# Substitutions in a nanobody directed at ribosomal protein bS6

The starting design is a 113-residue nanobody that lies across the β-sheet of its target, the small ribosomal subunit protein bS6 from candidate-phyla bacteria. All structures described here are computed, and every effect on binding is estimated from those models rather than measured.

Target sequence: MSYELMLILKPLLPEDLKSKVLKKIENHLKNSKGKIDSQDVWGKRHLAYPIKKHDEGYYVVYQISIPSESATGFQHELKLMGDVLRYVLIRDENNKGINVGEHKQEKSRRL

Starting design: DVQLQASGGGSVQAGGSLRLSCVASQNISNFIVLGWYRQVPGSQRERVALIFEGAPYAAGSVEGRFTISRDNAKNSIYLQMNNLKPEDSAVYYCRAYDGVDYWGQGTQVTVSS

In silico complex, binder last:
Amino acid sequence: MSYELMLILKPLLPEDLKSKVLKKIENHLKNSKGKIDSQDVWGKRHLAYPIKKHDEGYYVVYQISIPSESATGFQHELKLMGDVLRYVLIRDENNKGINVGEHKQEKSRRL
Amino acid sequence: DVQLQASGGGSVQAGGSLRLSCVASQNISNFIVLGWYRQVPGSQRERVALIFEGAPYAAGSVEGRFTISRDNAKNSIYLQMNNLKPEDSAVYYCRAYDGVDYWGQGTQVTVSS
Repeated sequence: MSYELMLILKPLLPEDLKSKVLKKIENHLKNSKGKIDSQDVWGKRHLAYPIKKHDEGYYVVYQISIPSESATGFQHELKLMGDVLRYVLIRDENNKGINVGEHKQEKSRRL
Repeated sequence: DVQLQASGGGSVQAGGSLRLSCVASQNISNFIVLGWYRQVPGSQRERVALIFEGAPYAAGSVEGRFTISRDNAKNSIYLQMNNLKPEDSAVYYCRAYDGVDYWGQGTQVTVSS
């Protein structure tokens, strides 16, 4: 089960604290039997409106794999993290739209 | 049920500009994520630009060249693409997420050198 995890962290974290926050998130993922498929660090950006009184946020986007039954518990751990301003976890349904091949059993996952 | 209709693709020479449009069948002002993704056949979809919780962002490969925007009165999402390069050639898909994930049908962008 593949997902996009989109995160906005607090913007004024020192670099070593940012690394610790990201490591905690990655450890929660591992504890949920998940893995990171890719990481895209977008960095600090100005927000269109304040989030928890911050005008900027630190964006990180992951592609991850986790068991779907673990997704709720993983999100619960993220909600407890005070340095995470926002997150969203979206199932990635659409990288296999054009296939002449084989994988007929996967069609029930698509919707 | 939301339907997204993408348009604005076409052929252009390198250095040119295009503006992609995506019209939603209903109001999208409260959607958590709005975005544009692109895909070359045989590859995974690449994130190009997002509006996440109202904050716009463009991927580093297109930063400074592409700008995502929206017009809530027209239920529309836009991607302004400037200084286009051959490596920007792809099918571009718009996306809207409100707890349910909606995708447009795609629009082809072809950039020739």

Residues are numbered sequentially along each chain, without an antibody numbering scheme. The binder's CDR2 sets L50 against target M6 and W42, and F52 among target M6, I8, Y59, Y87 and V88. In the same segment, E53 reaches target Y49 and R86, A55 meets target L47, and Y57 rests on target W42 and R45. From CDR1, V33 touches target M6, while Y97 of CDR3 covers target V88 and I90. Binder Y37, R47 and R95 converge on target E4, and binder E63 pairs with target R45.

Each variant is built on, and compared with, the working design, meaning the best design found up to that point.

## L50->W and Y57->W

The first variant puts tryptophan at two CDR2 positions: L50, which touches target M6 and W42, and Y57, which touches target W42 and R45. Under these substitutions, predicted binding to the target is worse, and the starting design is retained.

W50 meets target E4 and M6 but leaves W42, while W57 keeps only target W42. The binder shifts, gaining a hydrogen bond from its R95 to the backbone of target R91 and losing the one from its E53 to target Y49. The two indoles may be too bulky for the original fit, although their effects cannot be separated.

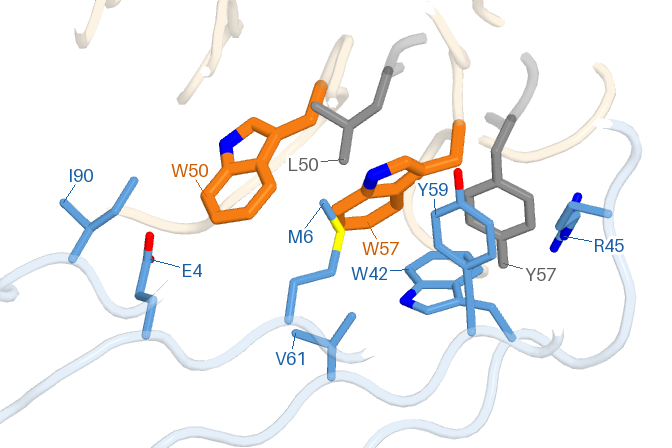
Binder L50->W and Y57->W near target E4, M6, W42 and R45, with old side chains in gray, new ones in orange and target residues in blue. Here and below, any dashes link polar atoms that lie close in one sampled model; only those that persist from model to model count as bonds in the text.

## A59->R and R95->Y

Binder A59, which only grazes target W42, becomes arginine. Binder R95, which forms a salt bridge with target E4 and rests on I90, becomes tyrosine. Relative to the working design, the pair seems in the model to strongly disfavor complex formation, and neither is kept.

The nanobody adopts a different pose, with R59 just brushing target E4, D40 and V61, and Y95 scarcely reaching target I98. Loss of the salt bridge and crowding by the new arginine are both plausible causes.

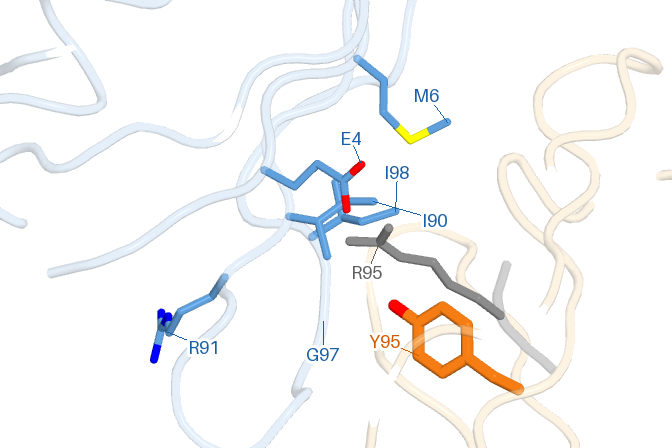
Binder R95->Y, shown with target E4, I90 and I98.

## Y57->L

Here binder Y57, lying against target W42 and R45, is replaced by leucine. The substitution leaves the nanobody a stronger predicted binder, and it enters the working design.

L57 keeps both contacts and adds target Y59. Elsewhere, binder I32 now meets target V88, and binder A59 settles against target W42. A smaller nonpolar side chain probably lets the two surfaces fit more closely.

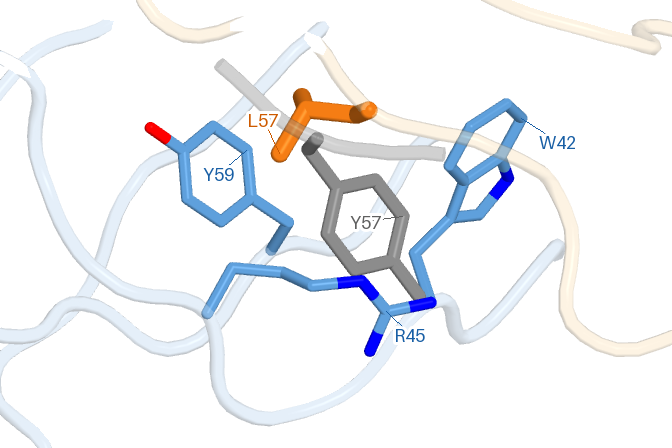
Binder Y57->L beside target W42, R45 and Y59.

## V33->L and A55->G

This variant enlarges binder V33, which contacts target M6, to leucine. It also removes the methyl group of binder A55, which lightly touches target H46, A48 and Y59. Under the two substitutions, the computed affinity moves downward, so both are set aside.

L33 still contacts target M6 and finds no new partner, while G55 only grazes target A48. The pose shifts, and binder F52 loses target Y87. Either extra bulk in CDR1 or a more flexible CDR2 could be responsible.

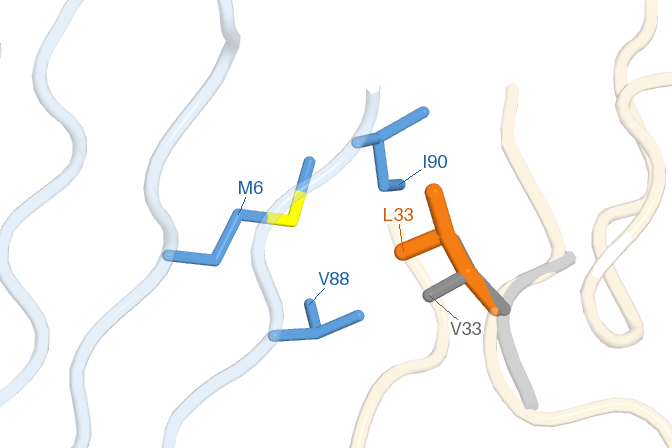
Binder V33->L, shown with target M6, V88 and I90.

## R95->D

Aspartate reverses the charge of binder R95, the partner of target E4 and I90. Our model estimates that R95->D diminishes binding, and arginine stays.

D95 makes no lasting contact with the target. In the shifted complex, binder V33 and D101 reach target I90, but binder Y37 loses its hydrogen bond to target E4, binder R47 its salt bridge to target D40, and binder I32 its contact with target V88. The long, positive side chain appears to help hold the surrounding polar contacts in place.

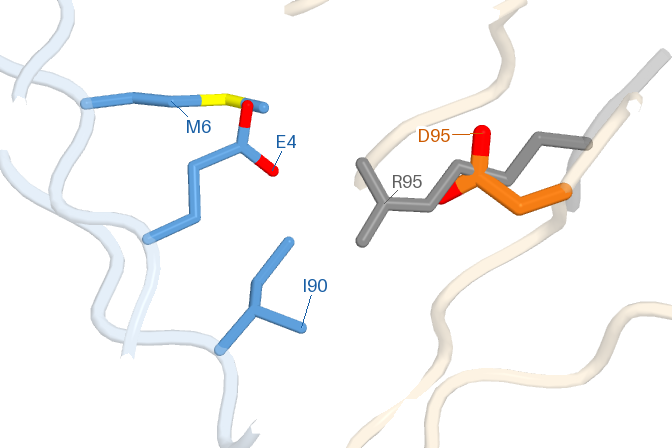
Binder R95->D near target E4, M6 and I90.

## F52->G

Binder F52 sits among target M6, I8, Y59, Y87 and V88, and glycine removes its side chain entirely. Under F52->G, binding is predicted to be far worse, and the variant is dropped.

The model cannot place this nanobody reliably, so no new contacts can be described. The likely explanation is that covering this hydrophobic patch helps anchor the whole complex.

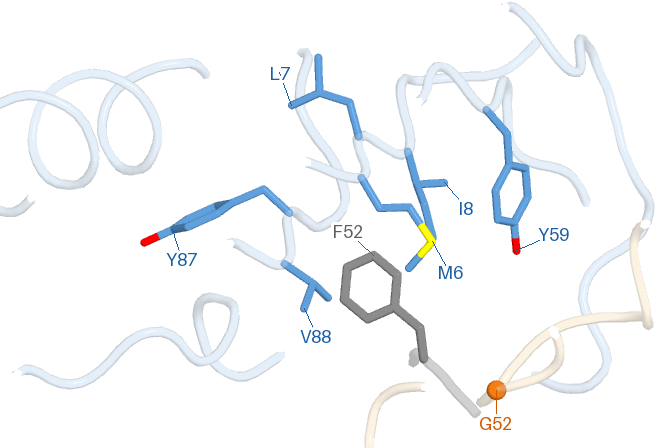
Binder F52->G, shown with target M6, I8, Y59, Y87 and V88.

## A55->F and Y97->E

Phenylalanine replaces binder A55, at the fringe of target H46, A48 and Y59, and glutamate replaces binder Y97, which covers target V88 and I90. Compared with the working design, the combination is predicted to disfavor complex formation heavily, and it is not carried forward.

F55 contacts target I8, L47, A48, Y49 and I51, whereas E97 retains only target I90. As the pose shifts, binder V33 gains target I90, but binder E53 loses its contact with target I8 and its hydrogen bond to Y49, and binder L57 leaves target R45. The new ring may displace its neighbors, or the carboxylate may be poorly suited to a nonpolar surface, or both.

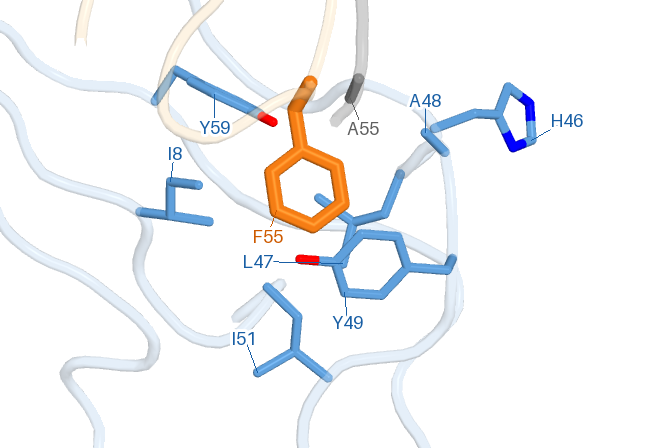
Binder A55->F with target I8, L47, A48, Y49 and I51.

## E53->D and V100->N

Binder E53 touches target I8, Y49 and R86, with a hydrogen bond to the tyrosine and a salt bridge to the arginine. It is shortened to aspartate, while binder V100, which has no stable target contact, becomes asparagine. Together these leave the nanobody a stronger binder in the model, and both join the working design.

D53 preserves the hydrogen bond and the salt bridge, and N100 has no consistent partner at this stage. With a shift in pose, binder F52 exchanges target Y87 for L7. The shorter acid may make the same polar contacts at a lower cost in flexibility, but neither substitution can be credited alone.

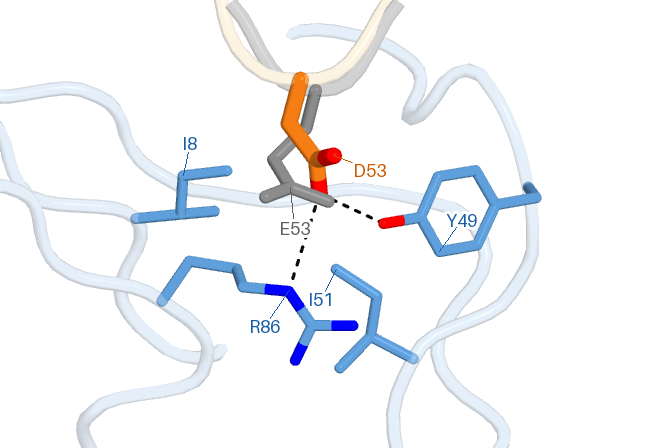
Binder E53->D beside target I8, Y49 and R86.

## A58->Y

Binder A58, in marginal contact with target W42 and R45, becomes tyrosine. Under A58->Y, the predicted affinity moves sharply downward, and alanine is retained.

Despite its size, Y58 only skims target W42. The binder moves, and although its F52 gains target R86, its I32 leaves target V88, its A59 leaves target W42, and its R47 loses a hydrogen bond to target Q63. The ring seems to disturb the fit while adding little of its own.

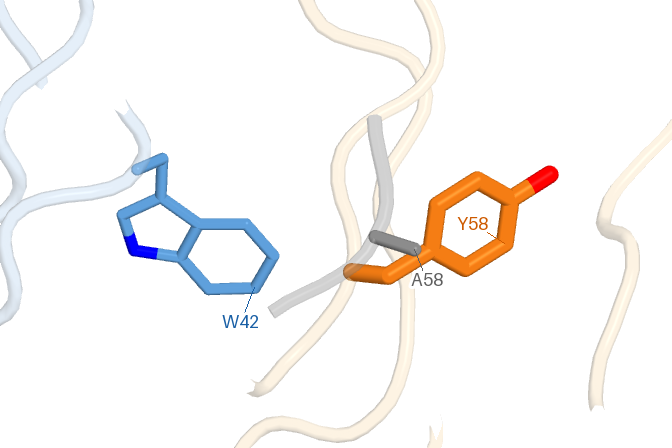
Binder A58->Y, shown with target W42.

## A59->V

The adjacent binder residue, A59, rests on target W42 and is enlarged to valine. Our model estimates that this greatly diminishes binding, so the working design is unchanged.

V59 still touches target W42, but the pose shifts and binder R47 loses its hydrogen bond to target Q63. There may be little room for a branched side chain here, though these modest contact changes do not explain so large an effect.

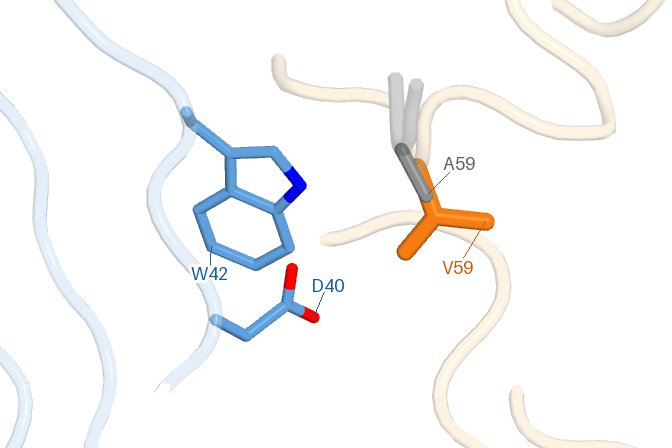
Binder A59->V near target D40 and W42.

## D53->F

Phenylalanine replaces binder D53, the polar partner of target Y49 and R86. Under D53->F, modelled binding is essentially unaffected, and aspartate remains in the working design.

F53 gives up the hydrogen bond and salt bridge and lies against target I8 and R86. In the adjusted pose, binder A58 forms a backbone hydrogen bond with target R45, while binder R47 presses against target D40 and loses its bond to Q63. The new contacts apparently offset the lost ones, suggesting that a charge is not required here.

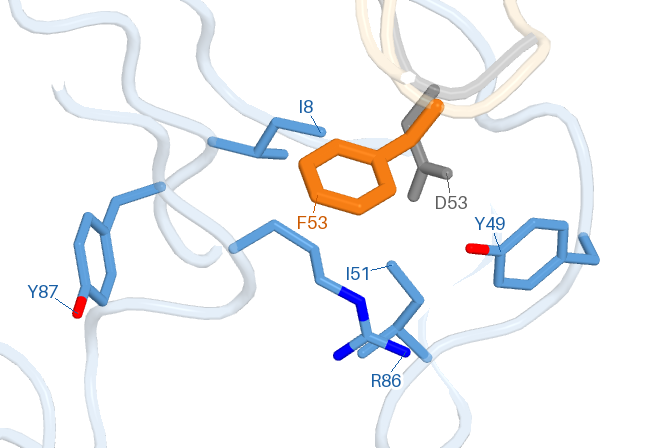
Binder D53->F with target I8, Y49 and R86.

## R95->N

Binder R95, still engaged with target E4 and I90, is now exchanged for neutral asparagine. Relative to the working design, R95->N seems to strongly disfavor the computed complex, and it is discarded.

N95 has no persistent target contact. The binder shifts, bringing its R47 against target E4 and its F52 against target R86, but R47 loses its bonds to target D40 and Q63, and binder I32 leaves target V88. Because a neutral residue is also unfavorable, the loss of arginine's reach and positive charge is a likelier explanation at this position than repulsion alone.

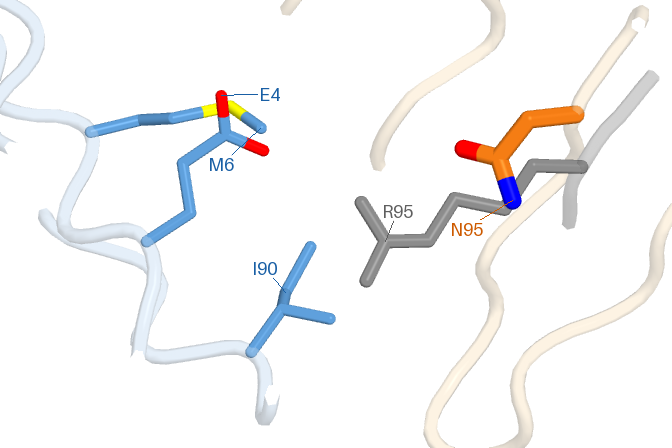
Binder R95->N near target E4, M6 and I90.

## A55->V

Binder A55, which now rests on target Y59, becomes valine. This leaves the nanobody a stronger binder by prediction, and V55 is carried forward.

Valine keeps target Y59 and adds R45, L47 and A48, while the accompanying shift breaks the salt bridge between binder E63 and target R45. A modest increase in nonpolar volume probably fills the space beside this target loop well enough to outweigh that loss.

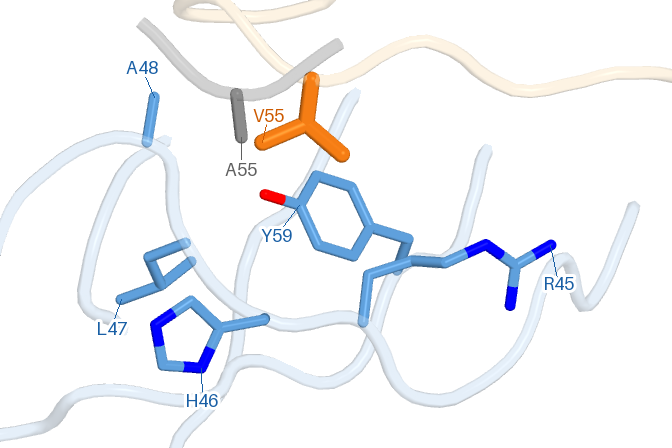
Binder A55->V beside target R45, L47, A48 and Y59.

## F52->S

Serine replaces binder F52, which at this point contacts target M6, L7, I8, Y59 and V88. Under F52->S, the expected affinity moves far downward, and phenylalanine stays.

S52 reaches only target M6. The pose shifts, with binder L50 losing target M6 and binder D53 settling against target R86. As with glycine, a small side chain presumably leaves the hydrophobic patch uncovered.

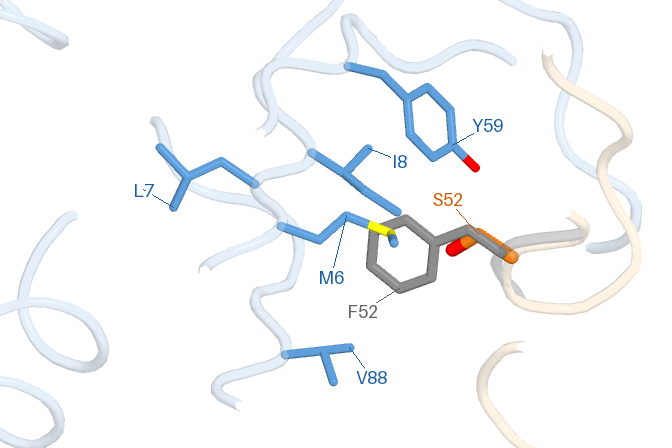
Binder F52->S, shown with target M6, L7, I8, Y59 and V88.

## F52->L

Binder F52, on the same patch around target M6, I8 and Y59, is next replaced by leucine. Our model estimates that F52->L does not appreciably change binding, and the working design keeps phenylalanine.

In a shifted pose, L52 holds target M6, I8 and Y59 but not L7 or V88. Taken with the glycine and serine variants, this suggests that the position needs hydrophobic bulk but not necessarily an aromatic ring.

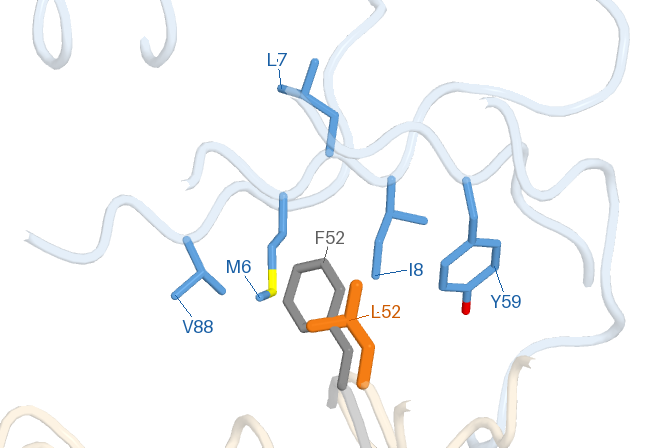
Binder F52->L, shown with target M6, L7, I8, Y59 and V88.

## D53->N and Y97->L

Binder D53, bonded to target Y49 and R86, becomes asparagine, and binder Y97, over target V88 and I90, becomes leucine. Under this pair, predicted binding is much worse, and neither is adopted.

N53 keeps the hydrogen bond to target Y49 and touches I8 but forms no salt bridge, and L97 contacts only target I90. Binder D101 gains target I90, while binder L50, V55 and R95 lose target M6, A48 and I90, respectively. Since D53->F tolerates loss of the charge, Y97->L is a plausible cause, but asparagine may simply lack phenylalanine's compensating contacts.

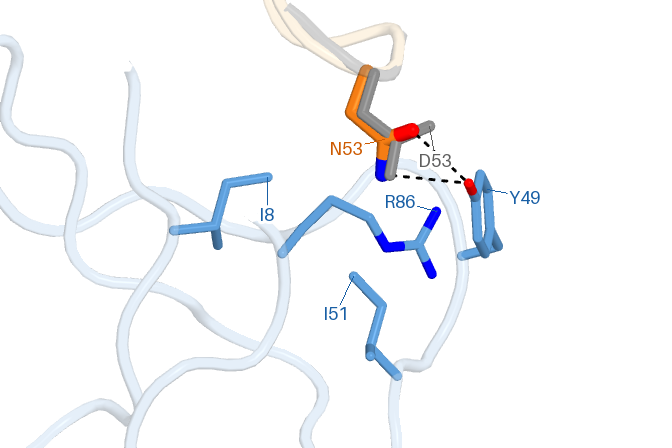
Binder D53->N beside target I8, Y49 and R86.

## The final design and what the target favors

The best design overall carries E53->D, A55->V, Y57->L and V100->N. It is predicted to bind far better than the starting design, with a confidently modelled interface in which binder N100 also touches target R110.

Final design: DVQLQASGGGSVQAGGSLRLSCVASQNISNFIVLGWYRQVPGSQRERVALIFDGVPLAAGSVEGRFTISRDNAKNSIYLQMNNLKPEDSAVYYCRAYDGNDYWGQGTQVTVSS

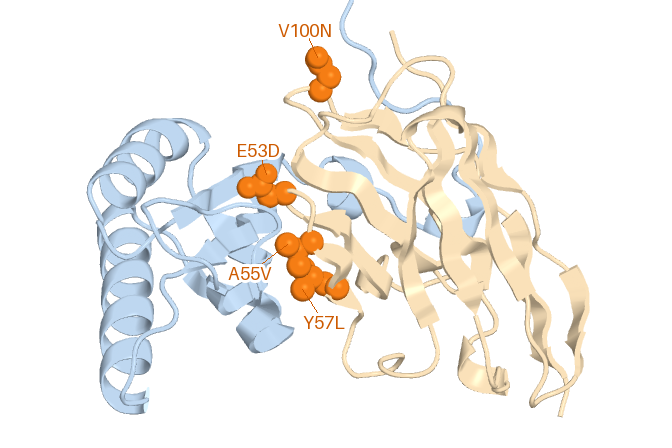
The whole final complex, with the target in pale blue, the binder in pale orange and the side chains that differ from the start as orange spheres.

The predictions favor a binder with two main anchors. One is a large hydrophobic residue at position 52, phenylalanine or leucine, over target M6, I8 and Y59. The other is arginine at position 95, joining binder Y37 and R47 around target E4. Glycine or serine at the first, and short polar residues at the second, are best avoided.

Around these anchors, the models prefer compact nonpolar side chains on the binder: valine at 55 against target L47 and A48, leucine at 57 against target W42 and R45, and alanine at 58 and 59, where the larger residues tried are strongly disfavored. Binder position 53 accepts either an acid that pairs with target Y49 and R86 or a phenylalanine that lies against target I8 and R86. Keeping binder V33, L50 and Y97 is also consistent with the predictions, though less firmly supported, because each is changed only alongside another substitution.